# Minibinder substitutions against a bacterial carrier domain-containing protein

The target was a carrier domain-containing protein from Bacteria.

Target sequence: MLDEKQLKDTVLAYVKDEYVEDEEEADELTPDTPLISGGIVDSFSMVSLKVFLEKRYQIQIPDADATPQSFDTVNKIVELVKRFKGE

Starting minibinder sequence: MSEAERRRRLRRLLRRAAGFFGMTVEEIIENIDEVIRRFEAIIEELRGSPGIAEMFTITKDRVAEGAEVFRQ

All structures and binding outcomes described here came from computation, and none was measured.

## Around target E21, D42 and F44

The first variant carried L13A, in helix 1 of the binder, where the leucine lay against target D42 and F44. The substitution was predicted to weaken binding. A13 made no lasting contact, and the nearby binder arginines rearranged, with R9 losing its salt bridge to target E25. Alanine was probably too short to cover the surface that leucine had buried, and the starting design was kept.

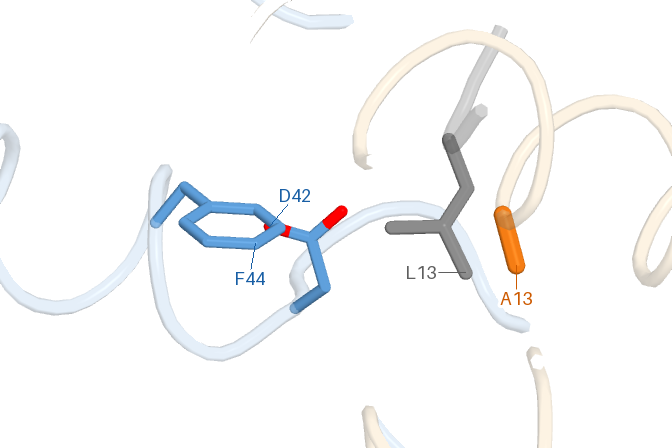
L13A beside target D42 and F44, with the old side chain in gray, the new one in orange and target residues in blue. Throughout, dashed lines are the polar contacts of just the one model drawn; the text counts only contacts that most of the models share.

Next door, binder R12 rested on target E21 and formed a salt bridge with it. With R12K, computed binding went down. The lysine still touched E21 and made a hydrogen bond to the backbone of target Y19, but the salt bridge was gone. Keeping the charge evidently did not preserve the geometry, and R12 stayed.

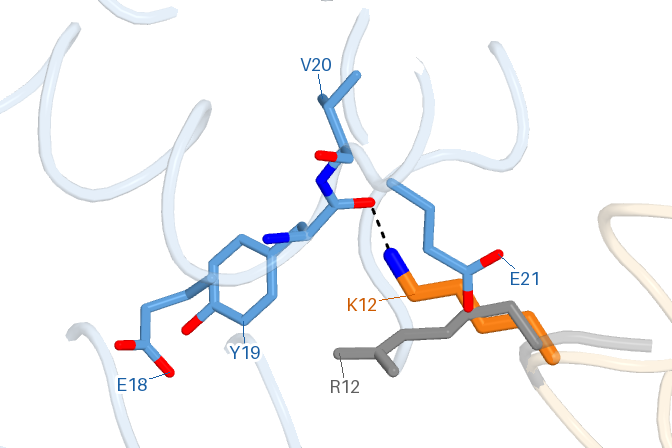
R12K with target E18, Y19, V20 and E21.

In helix 3, F56Y added a hydroxyl to a binder ring that sat against target S43 and F44. This variant was predicted to bind more tightly and became the best design so far. Y56 kept the same partners, while binder R16 gained contact with target Y19 and hydrogen bonds to the backbones of Y19 and I40. The hydroxyl had no evident partner, so the benefit may have been indirect.

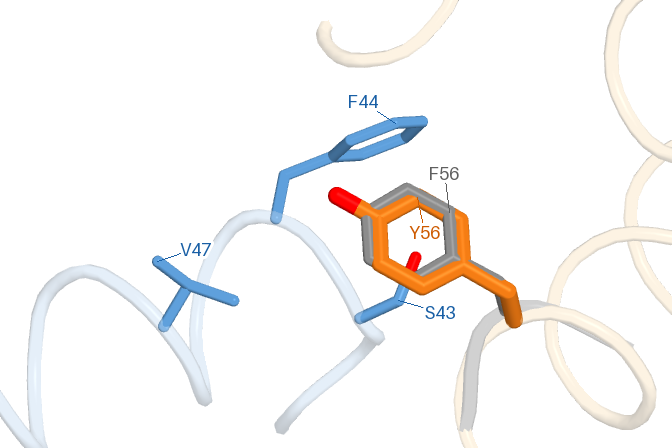
F56Y with target S43, F44 and V47.

R16W then replaced that helix 1 arginine. Besides its contacts with target Y19 and I40, R16 had a salt bridge to target D42 and a hydrogen bond to S45. The substitution was predicted to impair binding severely and was discarded. No reliable bound arrangement emerged, so there were no new contacts to inspect. A rigid, uncharged indole presumably could not stand in for a flexible side chain that donates hydrogen bonds in several directions.

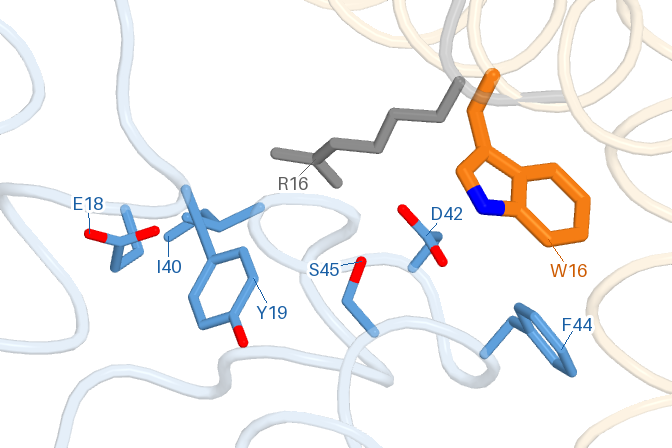
R16W with target E18, Y19, I40, D42, F44 and S45.

Binder M55, in helix 3, nestled among target I36, D42, S43, M46 and P68. Making it aromatic with M55F was predicted to be harmful, so methionine remained. The ring reached target T67 and F71 but left D42, and the neighboring binder Y56 lost target F44. A flexible methionine may have fitted this hollow without disturbing its neighbors, which a flat ring could not do.

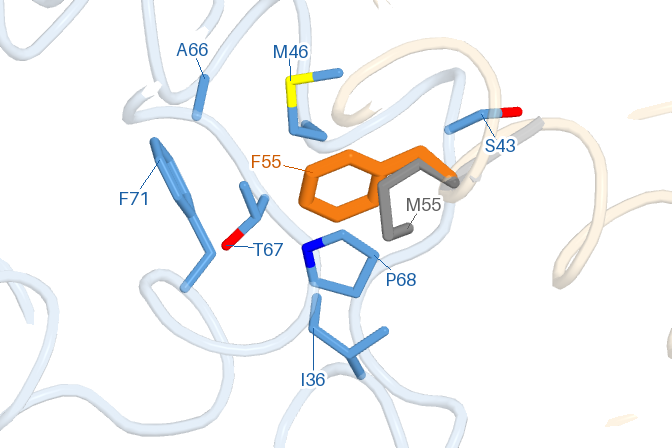
M55F with target I36, S43, M46, A66, T67, P68 and F71.

## The acidic edge and the hydrophobic face

R12K was tried again, now in the design carrying Y56. Here binder R12 made a hydrogen bond to the backbone of target Y19 and a salt bridge to target E25. Once more the variant was predicted to bind more weakly, and it was set aside. K12 merely leaned on target E21, and binder R16 lost its hydrogen bonds to the Y19 and I40 backbones. Some of the cost may have come from unsettling R16.

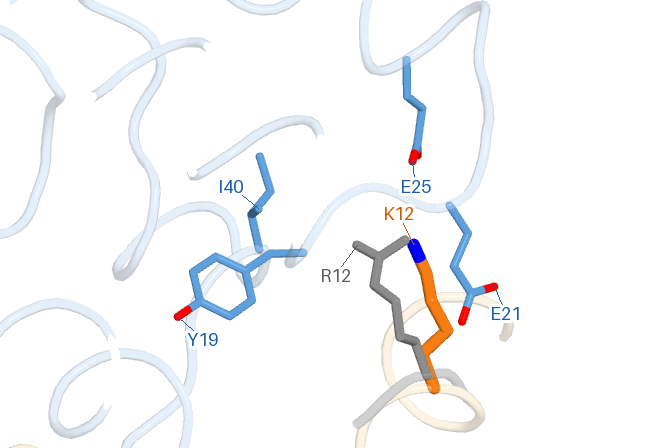
R12K with target Y19, E21, E25 and I40.

R12E reversed the charge of the same binder arginine, the partner of target Y19 and E25. Computed binding stayed about level, and the substitution was not adopted. E12 lay against target E21 despite their like charges, and binder R16 let go of Y19. Positive charge therefore seemed dispensable at position 12. The contacts did not explain why glutamate was tolerated when lysine was not.

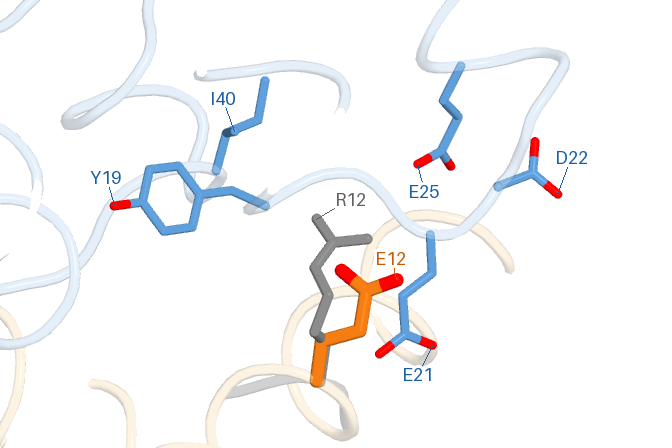
R12E with target Y19, E21, D22, E25 and I40.

The next variant combined F20Y in helix 1 with F39D in helix 2. Both binder phenylalanines had pressed against target F44. Together the substitutions were predicted to impair binding, and neither was kept. Y20 still met F44, but D39 had no stable partner. Binder Y56 also lost F44, although L13 gained it. Aspartate is a poor neighbor for an aromatic ring, which made F39D a plausible cause, but neither change was tested alone.

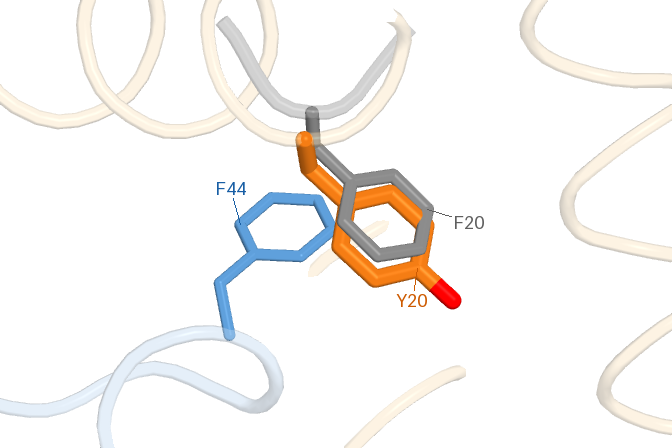
F20Y with target F44.

Back in helix 1, binder R9 formed a salt bridge with target E25, made a hydrogen bond to the G38 backbone and lay along I40. R9M was predicted to be harmless, but with no gain the arginine was retained. M9 touched target G39 instead, while binder M1 reached G38 and binder R12 bonded to the G39 backbone. These replacements may have offset the lost contacts, suggesting an adaptable edge to the interface.

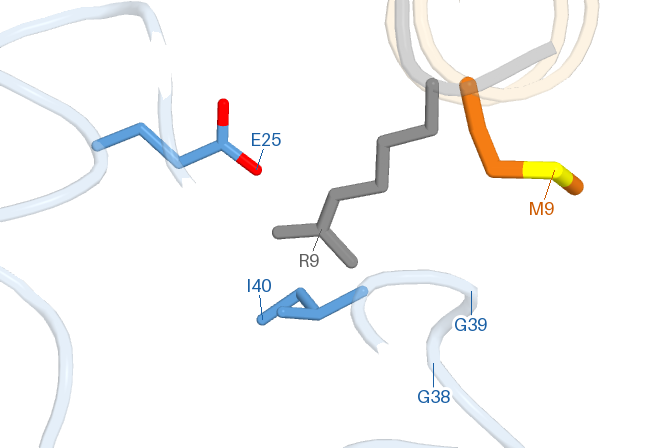
R9M with target E25, G38, G39 and I40.

F39L and I52M were introduced together. Binder F39 had touched target F44, and binder I52, in helix 3, had touched target D63. The pair was predicted to strengthen binding, and both substitutions joined Y56 in the best design so far. L39 maintained contact with F44, binder L13 also met that ring, and M52 extended to target M46 while keeping D63. Better hydrophobic packing was a likely reason, although the credit could not be divided between the substitutions.

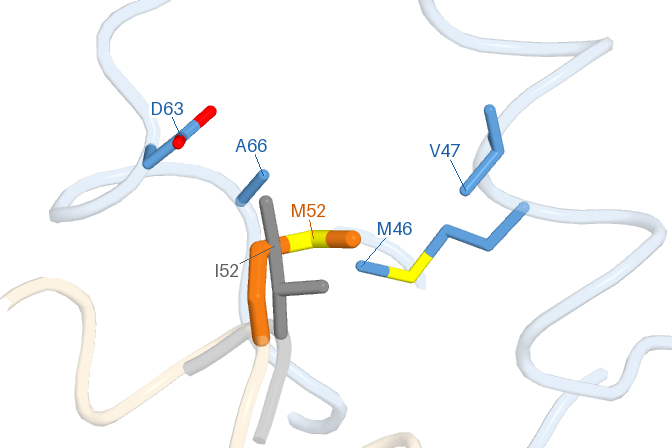
I52M with target M46, V47, D63 and A66.

## Helix 3 against target S43 and P68

Binder T59 fitted against target D42, S43 and F44, with hydrogen bonds to both the backbone and the side chain of S43. Computed binding went down sharply with T59Y, which was dropped. The complex could not be modelled with any confidence. Both residues carry a hydroxyl, but threonine holds it close to the helix, whereas tyrosine places it beyond a large ring. There was probably no room for that ring.

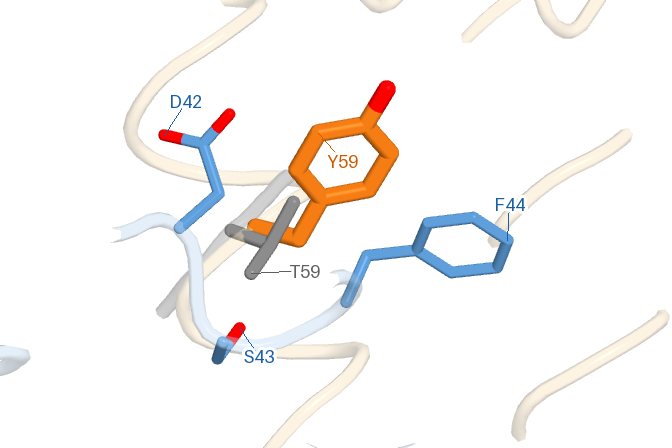
T59Y with target D42, S43 and F44.

I58K put a charge where the binder's isoleucine had rested on target P68. This variant was predicted to bind far more weakly, so I58 stayed. K58 found no consistent partner. Binder E54 also lost its hydrogen bond to target Q69, and binder T59 came away from D42. Proline offers a nonpolar ring with nothing to balance a charge, and covering it may have helped seat this stretch of helix 3.

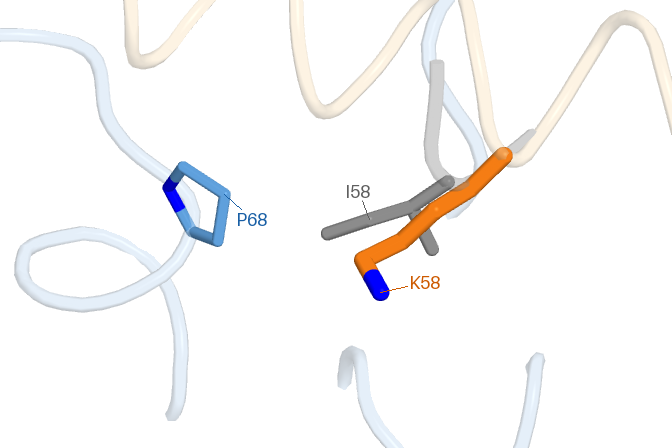
I58K with target P68.

## Along the target's Y19, E25 and I36–D42 loop

R16Y offered an aromatic side chain with a hydroxyl in place of the binder arginine that linked target Y19, I40, D42 and S45. It was predicted to weaken binding greatly and was not carried forward. Y16 made only a hydrogen bond to the backbone of target E18, and binder T59 lost D42. A lone hydroxyl apparently could not replace the guanidinium group's network.

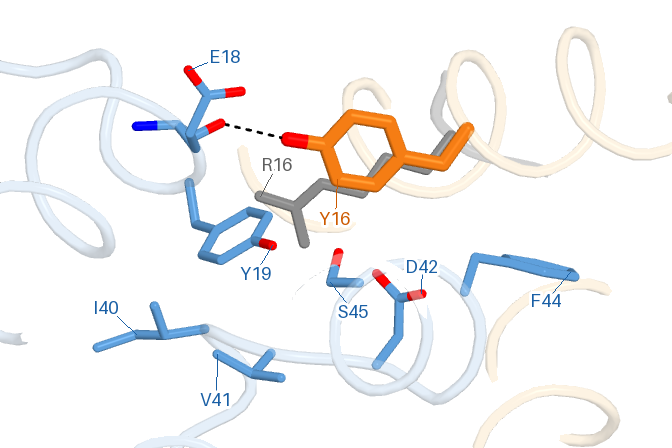
R16Y with target E18, Y19, I40, V41, D42, F44 and S45.

R16L placed a smaller, aliphatic residue at the same binder position, facing target Y19, I40, D42 and S45. This was predicted to be harmful, though less so than the aromatic replacements, and R16 remained. L16 only grazed D42, F44 and S45. Binder T59 again lost D42, and binder R12 lost its salt bridge to target E25. Every replacement had removed the charge and the arginine's hydrogen bonds, and the rings may have added a problem of fit.

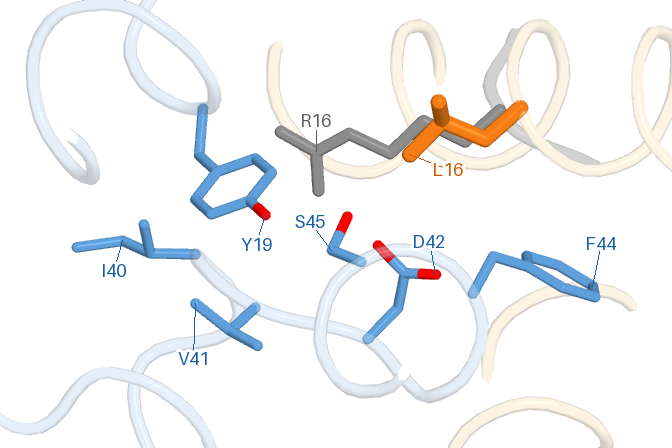
R16L with target Y19, I40, V41, D42, F44 and S45.

Another variant paired L13V with R62L. Binder L13 covered target D42 and F44, while binder R62, in helix 3, donated a hydrogen bond to the backbone of target I36. The combination was predicted to impair binding strongly, and both substitutions were left behind. V13 kept D42 but no longer reached F44, L62 made no sustained contact, and binder R9 lost its salt bridge to target E25. The earlier L13A result suggested that shortening position 13 contributed, but the share due to R62L was unknown.

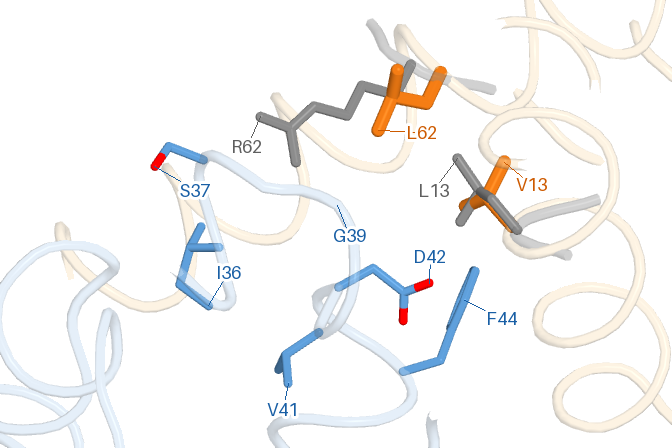
L13V and R62L with target I36, S37, G39, V41, D42 and F44.

Near the start of helix 1, binder E5 sat close to target E28, another negative charge. E5L was predicted to improve binding and became part of the best design so far. L5 settled against target E25, while binder M52 kept target M46 but lost D63. Removing the repulsion and adding a nonpolar contact probably both helped.

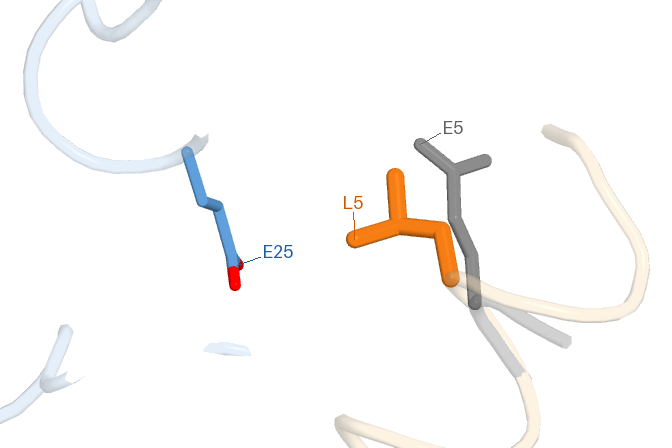
E5L with target E25.

## The interface as a whole

The best design overall carried E5L, F39L, I52M and F56Y, and was predicted to bind much more tightly than the starting design.

Final minibinder sequence: MSEALRRRRLRRLLRRAAGFFGMTVEEIIENIDEVIRRLEAIIEELRGSPGMAEMYTITKDRVAEGAEVFRQ

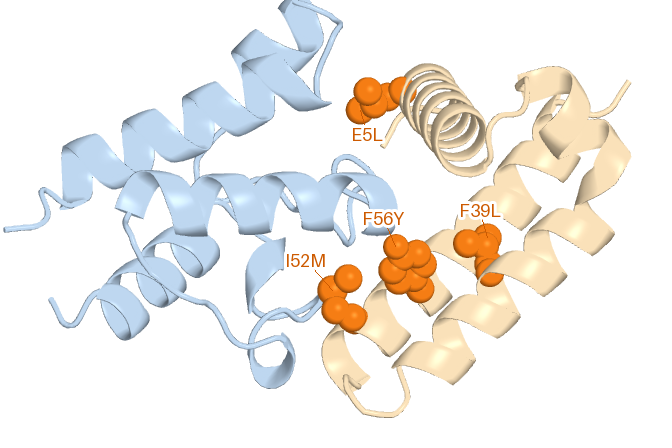
The whole final complex, with the target in pale blue, the binder in pale orange and the side chains that differ from the start as orange spheres.

The predictions favored a largely hydrophobic cradle for target F44, built from binder L13, A17, F20, L39 and Y56. Leucine was preferred to shorter residues at position 13, and tyrosine to phenylalanine at 56. On helix 3, they favored flexible M55 among target I36, M46 and P68, nonpolar I58 over P68, and compact T59 bonded to S43. Support for L39 and M52 came only as a pair.

Among polar contacts, the clearest predicted preference was for binder R16, bridging target D42, S45 and the backbones of Y19 and I40. Binder R62 bonded to the target's I36 and S37 backbones, but its value was never isolated. The acidic edge was more forgiving: positions 9 and 12 did not require positive charge, and position 5 favored leucine over glutamate.

The changes to avoid, by these predictions, were aromatic rings at binder positions 16, 55 and 59, leucine at 16, lysine at 12 or 58, a shortened side chain at 13 and, less certainly, an acid facing target F44.